User: The target is 7,8-dihydroneopterin aldolase from Alphaproteobacteria.

Target sequence: MYRIFVRDLVLFVEVGVYESEKNRQQRIRLNIELDCEDTIAAAQDRIRGVVCYFSVVERIRAMLAEGHINLIETVADRAALLCLEDTRVHEARVTVEKLDVLDDAASVGVTVSRRR

Starting nanobody, numbered sequentially: EVQLQESGGGLVQAGGSLRLSCAASGSTSGIIITGWYRQAPGKQREVVAVIYRLGRTQYVDSVKGRFTISRDNAKNTVYLQMNSLKPEDTAVYYCNVLYRNRTLRDEWGKGTLVTVSS

The predicted pose of the binder on its target:
Amino acid sequence: MYRIFVRDLVLFVEVGVYESEKNRQQRIRLNIELDCEDTIAAAQDRIRGVVCYFSVVERIRAMLAEGHINLIETVADRAALLCLEDTRVHEARVTVEKLDVLDDAASVGVTVSRRR
Amino acid sequence: EVQLQESGGGLVQAGGSLRLSCAASGSTSGIIITGWYRQAPGKQREVVAVIYRLGRTQYVDSVKGRFTISRDNAKNTVYLQMNSLKPEDTAVYYCNVLYRNRTLRDEWGKGTLVTVSS
Repeated sequence: MYRIFVRDLVLFVEVGVYESEKNRQQRIRLNIELDCEDTIAAAQDRIRGVVCYFSVVERIRAMLAEGHINLIETVADRAALLCLEDTRVHEARVTVEKLDVLDDAASVGVTVSRRR
Repeated sequence: EVQLQESGGGLVQAGGSLRLSCAASGSTSGIIITGWYRQAPGKQREVVAVIYRLGRTQYVDSVKGRFTISRDNAKNTVYLQMNSLKPEDTAVYYCNVLYRNRTLRDEWGKGTLVTVSS
């Protein structure tokens, strides 16, 4: 197994259940860890032989742009399931944090882990 | 640390244009996102436009096609070109940088007032 990670990905998305969160974007921070089938030697230094972190991020951006999501739990779950669509990913761990909710906390967030 | 200086606000008639500037100084190499936010009286501060370190941009829907964020790296300055201004664009506009100094940190400008008359 090898692990791909995306650290401190900051996105501006429509998320949250409160009316003050509707029709505006807020900052969220994602941390993503993917445990992948070890294909490194077989890949022969080619991008097609490994899980592409650029593709993962772009698919997550596209999912979040589809419309308002109420719960960061849902964001984390959907992002993890998206990552598992590549059959070489055996486990996806996604942490999603709101950065601007509490004056006296750096963030609030959730971690979701999904396994194949 | 990063220090920010905004300029370019003012009074303009509806349909007019303004260009906001946010000059950054200090330890600017750690900046990963620079953005413009606005706050109208009695409302929450909202993101308007951001530019990421490698040039990706994002806008709130209400300003798409009217506002353009850009950066001059030689001057460490980020601009917000605001065209086709509407009275609902009236707000104090704040520059913000998100930068890494051991952890992710914010720095905010003092704000510049934009008033759009009908």

Expert: All structures and binding outcomes here come from computation, and none is a measurement.

User: In the first trial, is the V50Q+Y52M+Q58L variant a stronger binder than the starting design?

Expert: No, it is predicted to be far weaker, with no reliable binding pose. In the starting CDR2, Val50 rests against target Phe12, Tyr52 hydrogen-bonds to the backbone of target Val10, and Gln58 bonds to the target's Phe12 backbone and Gln25. Methionine and leucine side chains cannot make such bonds, and glutamine puts a polar group beside an aromatic ring. Any of these could contribute. The starting design remains the baseline.

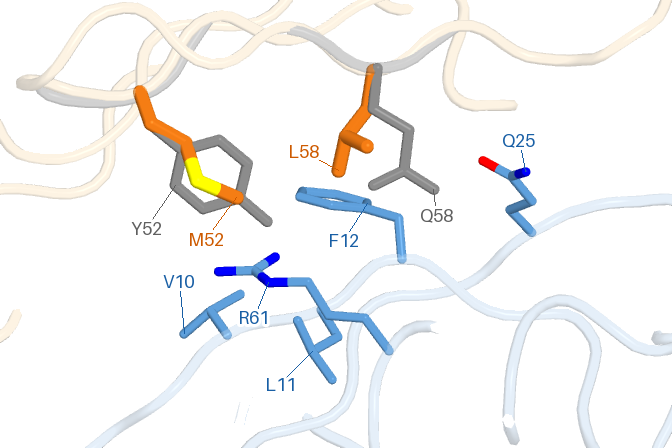
Y52M and Q58L laid onto the earlier pose near target Val10, Phe12 and Gln25, with old side chains gray, new ones orange and target residues blue. Throughout, dashed lines are the polar contacts of just the one model drawn; the text counts only contacts that most of the models share.

User: What does Y52D+R56F do to binding?

Expert: It sharply weakens predicted binding, and no convincing pose emerges. Besides replacing Tyr52, it removes CDR2's Arg56, which forms a salt bridge with target Glu58 and lies against Arg61 on a helix, despite their shared charge. Aspartate is probably too short to reach the target's Val10 backbone, and phenylalanine cannot form a salt bridge. Neither mutation is kept.

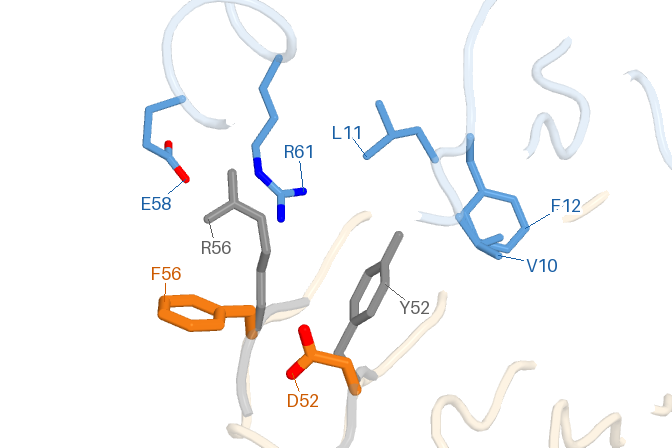
Y52D and R56F laid onto the earlier pose near target Val10, Glu58 and Arg61.

User: Could you tell me whether L98M+R100Y improves affinity?

Expert: Yes, predicted affinity improves, and this becomes the baseline. In CDR3, Leu98 touches target Val10, while the longer, flexible Met98 reaches target Arg27 too. The binder's Arg100 forms a salt bridge with target Asp8, and Tyr100 replaces that with a hydrogen bond plus packing against the same residue. Broader packing may explain the gain, though neither mutation can be credited alone.

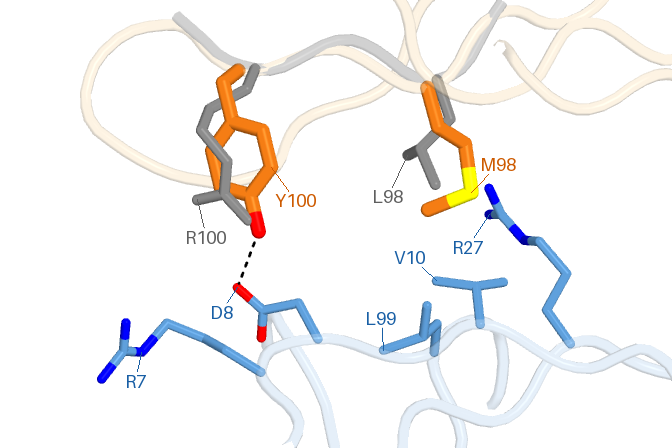
L98M and R100Y with target Asp8, Val10 and Arg27.

User: Is binding gained or reduced with Q58I?

Expert: Gained, according to the prediction, so Ile58 joins the baseline. This CDR2 position gives up its hydrogen bonds to the target's Phe12 backbone and Gln25, and isoleucine only grazes those residues. The binder's Ile33 and Tyr52 also lose packing against Phe12. The contacts do not explain the improvement, but they suggest that Gln58's bonds are dispensable.

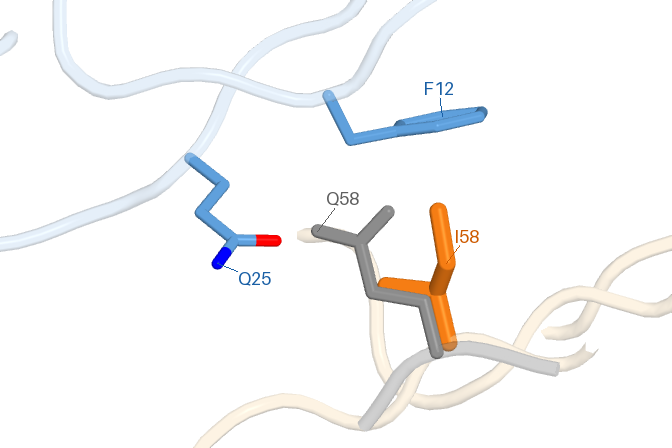
Q58I beside target Phe12 and Gln25.

User: Is I33L+R105E bad news for binding?

Expert: No, the predicted effect is neutral. In CDR1, Ile33 touches target Val10, and Leu33 reaches both Val10 and Phe12, a hydrophobic patch suited to either side chain. CDR3 position 105 has no lasting target contact with either charge. The baseline stays as it is.

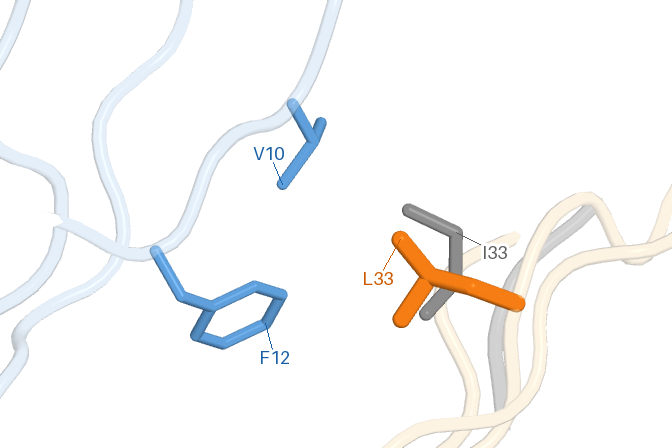
I33L beside target Val10 and Phe12.

User: Is the G30N variant a stronger binder than the baseline?

Expert: No, the two are predicted to be about equivalent. Neither glycine nor asparagine at this CDR1 position engages the target steadily, which probably explains the indifference. Gly30 stays.

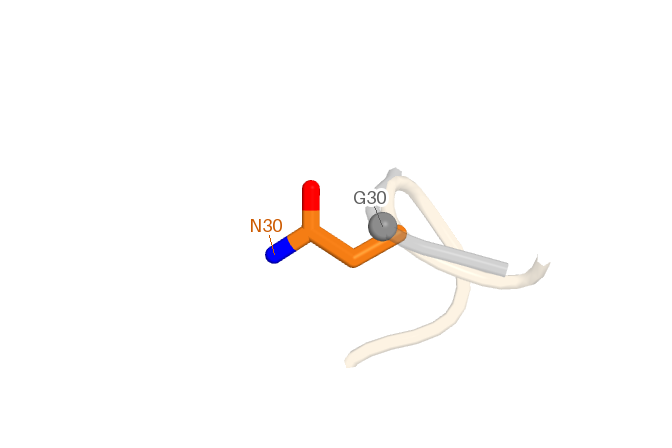
G30N, with no target residue close enough to be drawn.

User: What does Y100F do to binding?

Expert: It greatly weakens predicted binding, leaving no trustworthy pose. The binder's Tyr100 both packs against target Asp8 and hydrogen-bonds to it. Phenylalanine keeps the ring and lacks only the hydroxyl, so that polar group appears crucial beside the carboxylate. Tyr100 is retained.

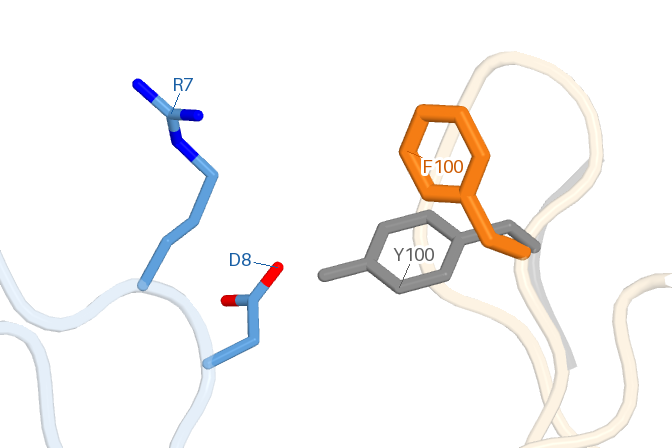
Y100F laid onto the earlier pose near target Arg7 and Asp8.

User: Does D106N improve affinity for the target?

Expert: No, predicted affinity drops steeply, and the complex cannot be placed with confidence. Asp106 in CDR3 forms a salt bridge with Arg27 on a target strand. Asparagine is nearly the same size but neutral, which suggests that the negative charge is what counts. Asp106 stays.

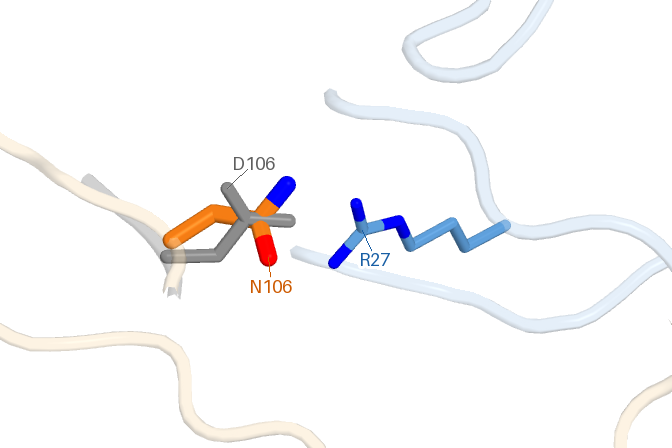
D106N laid onto the earlier pose near target Arg27.

User: Is binding gained or reduced with G30N+I33L+T103G?

Expert: Neither, as predicted binding is essentially unchanged. Leu33 again adds target Phe12 to the Val10 contact that isoleucine makes. Binder positions 30 in CDR1 and 103 in CDR3 have no stable contact before or after. None of these mutations is carried forward.

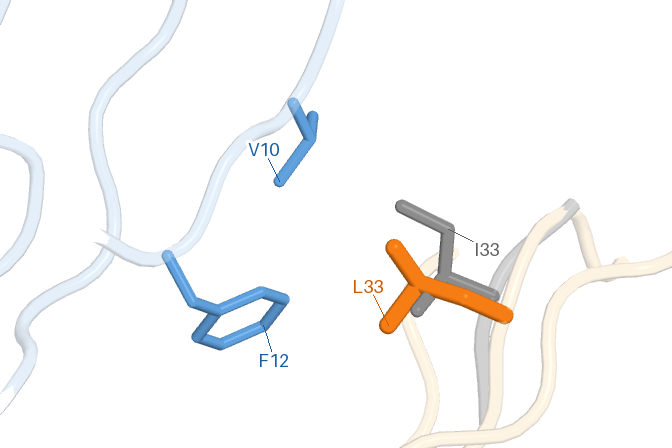
I33L, from the variant with G30N and T103G, beside target Val10 and Phe12.

User: Is I33L+T57L+Y59S bad news for binding?

Expert: No, it is good news: predicted binding rises, and all three enter the baseline. Leu33 covers target Val10 and Phe12, while CDR2 positions 57 and 59 make no steady target contact in either form. The same Leu33 contacts appear in two neutral trials, so they do not account for the gain by themselves. The CDR2 mutations might act indirectly, perhaps on loop shape.

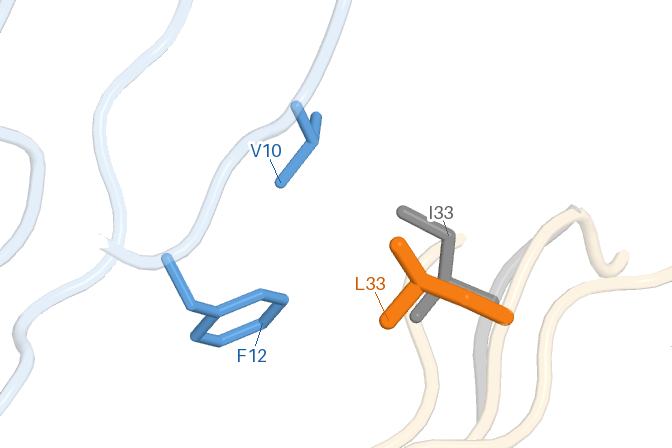
I33L, from the variant with T57L and Y59S, beside target Val10 and Phe12.

User: Is the M98F variant a stronger binder than the baseline?

Expert: No, it is predicted to be much weaker. Phe98 keeps methionine's contacts with target Val10 and Arg27 and adds Leu99, while the binder's Leu104 picks up target Arg29. However, the binder's Tyr100 loses both its hydrogen bond and its packing with target Asp8. The rigid ring probably shifts CDR3, trading an important interaction for less useful ones. Met98 stays.

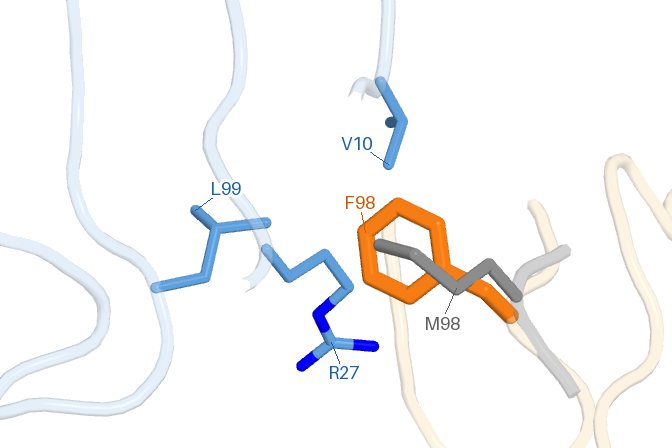
M98F among target Val10, Arg27 and Leu99.

User: What does I32R do to binding?

Expert: Nothing notable; predicted binding holds steady. Although it neighbors Leu33 in CDR1, position 32 has no persistent target contact as isoleucine or arginine, so the new charge apparently finds no partner. The baseline keeps Ile32.

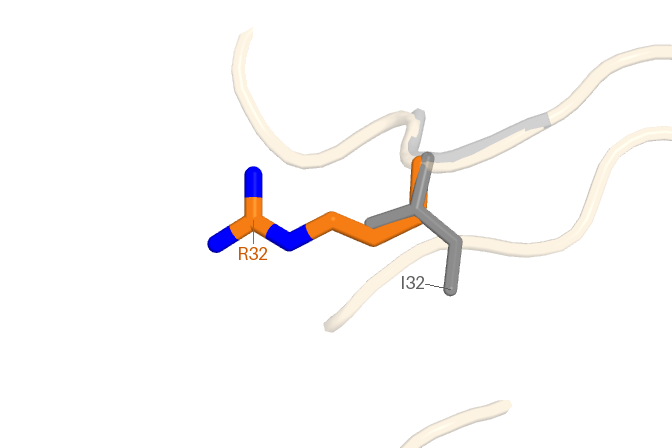
I32R, with no target residue near enough to be shown.

User: Could you tell me whether Y52V+R56S+N96W improves affinity?

Expert: No, predicted affinity falls a long way, with no dependable pose. Three polar links are at stake: Tyr52 to the target's Val10 backbone, Arg56 to target Glu58, and CDR3's Asn96 to target Arg27. Valine has no hydroxyl, serine is short and uncharged, and tryptophan is far bulkier than asparagine. Their effects cannot be separated, and all are discarded.

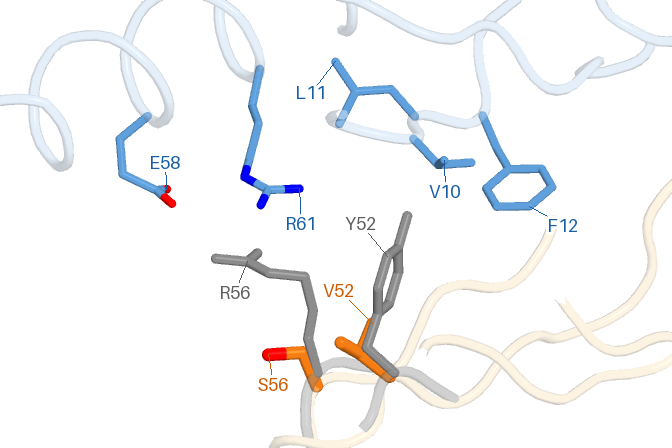
Y52V and R56S laid onto the earlier pose near target Val10, Glu58 and Arg61.

User: On the current baseline, is binding gained or reduced with G30N?

Expert: Neither; the prediction is again about the same. Position 30 still makes no steady contact. Elsewhere, the framework's Gln44 gains a hydrogen bond to target Ser20, with no evident benefit. The mutation is not adopted.

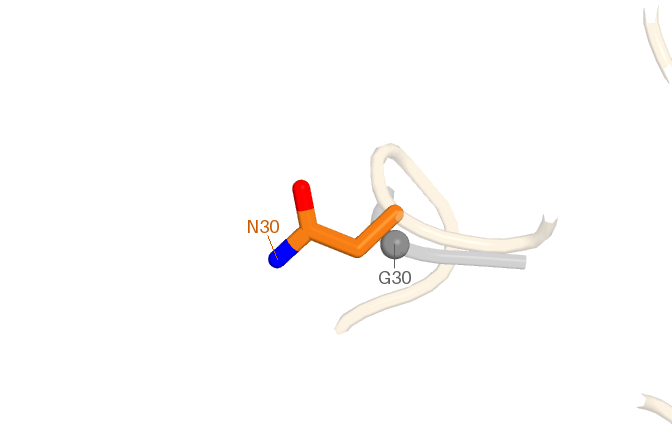
G30N in the current baseline, with no target residue within drawing range.

User: Is Y100F+L104K+D106E bad news for binding?

Expert: Yes, predicted binding suffers badly, so the baseline stands. Phe100 loses tyrosine's hydrogen bond and hardly reaches target Asp8. Leu104 packs against that same aspartate, whereas Lys104 instead packs on target Leu99, bonds to its backbone and forms a salt bridge with target Asp100, close to the like-charged Arg27. Glu106 preserves the bridge to target Arg27 but sits near the negative target Asp100. The binder's Asn96 and Met98 both lose Arg27.

CDR3 seems to have moved away from Asp8. Since Y100F is very damaging alone, the other two mutations cannot be judged from this.

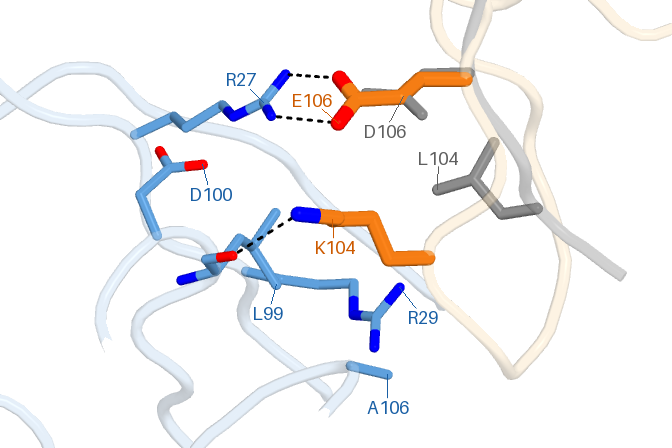
L104K and D106E near target Arg27, Leu99 and Asp100, with the old binder laid onto the new pose.

User: Is the M98E+Y100R+L104W variant a stronger binder than the baseline?

Expert: No, it is predicted to be far weaker, lacking any credible pose. Glu98 puts a charge where methionine packs against target Val10 and Arg27. Arg100 and the bulky Trp104 replace the tyrosine and leucine that lie against target Asp8. Arginine supports a pose in the starting design, so the other two mutations, or the combination, are likelier causes. None is kept.

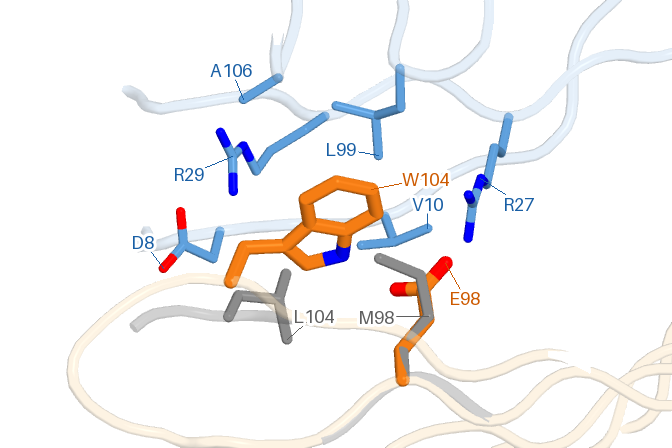
M98E and L104W laid onto the earlier pose near target Asp8, Val10, Arg27 and Arg29.

User: What does L33W do to binding?

Expert: It severely weakens predicted binding, and no well-defined pose remains. Leu33 fits against target Val10 and Phe12. Isoleucine is also accommodated here, so tryptophan's large double ring probably just lacks room. Leu33 stays.

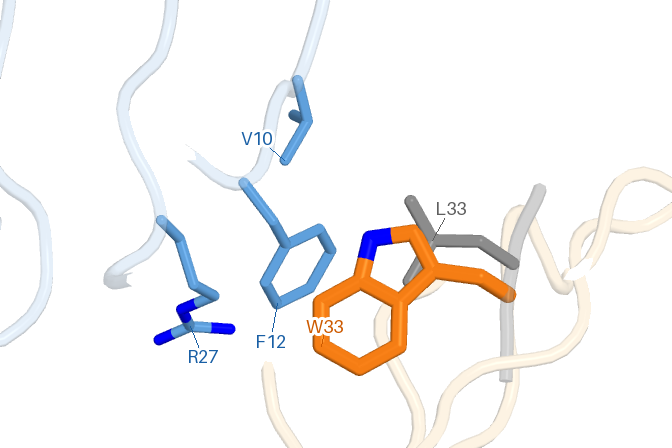
L33W near target Val10, Phe12 and Arg27.

User: Which design is best overall?

Expert: The one carrying I33L+T57L+Q58I+Y59S+L98M+R100Y. It is predicted to bind far better than the starting design, with moderate confidence in the modelled interface.

Final sequence: EVQLQESGGGLVQAGGSLRLSCAASGSTSGIILTGWYRQAPGKQREVVAVIYRLGRLISVDSVKGRFTISRDNAKNTVYLQMNSLKPEDTAVYYCNVMYYNRTLRDEWGKGTLVTVSS

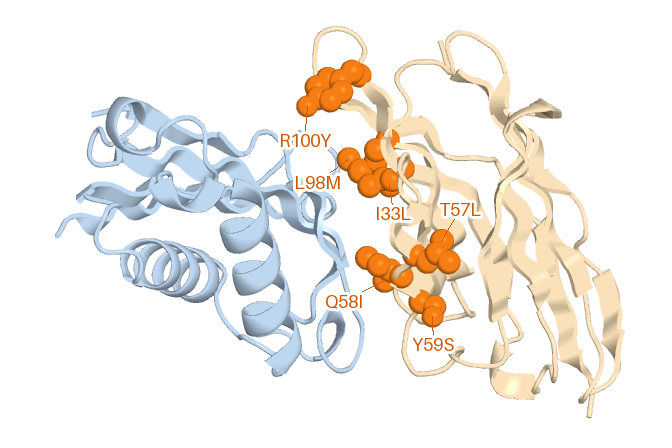
The final complex, with the target pale blue, the binder pale orange and side chains that differ from the start as orange spheres.

User: What does this target want from a binder?

Expert: The predictions favor moderately sized hydrophobic side chains over the target strand bearing Val10 and Phe12. The binder's Leu33 covers both, Met98 spans Val10 and Arg27, and Val47, Val50 and Ile58 lie against Phe12.

Around that patch they favor specific polar partners. The clearest are a hydroxyl-bearing tyrosine at binder position 100 for target Asp8 and a negative charge at 106 for target Arg27. Tyr52, Arg56, Asn96 and Leu104 also look worth keeping for their contacts with the target's Val10 backbone, Glu58, Arg27 and Asp8, respectively, though each is only ever changed alongside other positions.

Binder positions 30, 32, 103 and 105 appear to tolerate the changes tried. The predictions argue against bulky rings at 33 or 98, neutralizing Asp106, and giving up Tyr100's hold on target Asp8, even in exchange for new contacts elsewhere.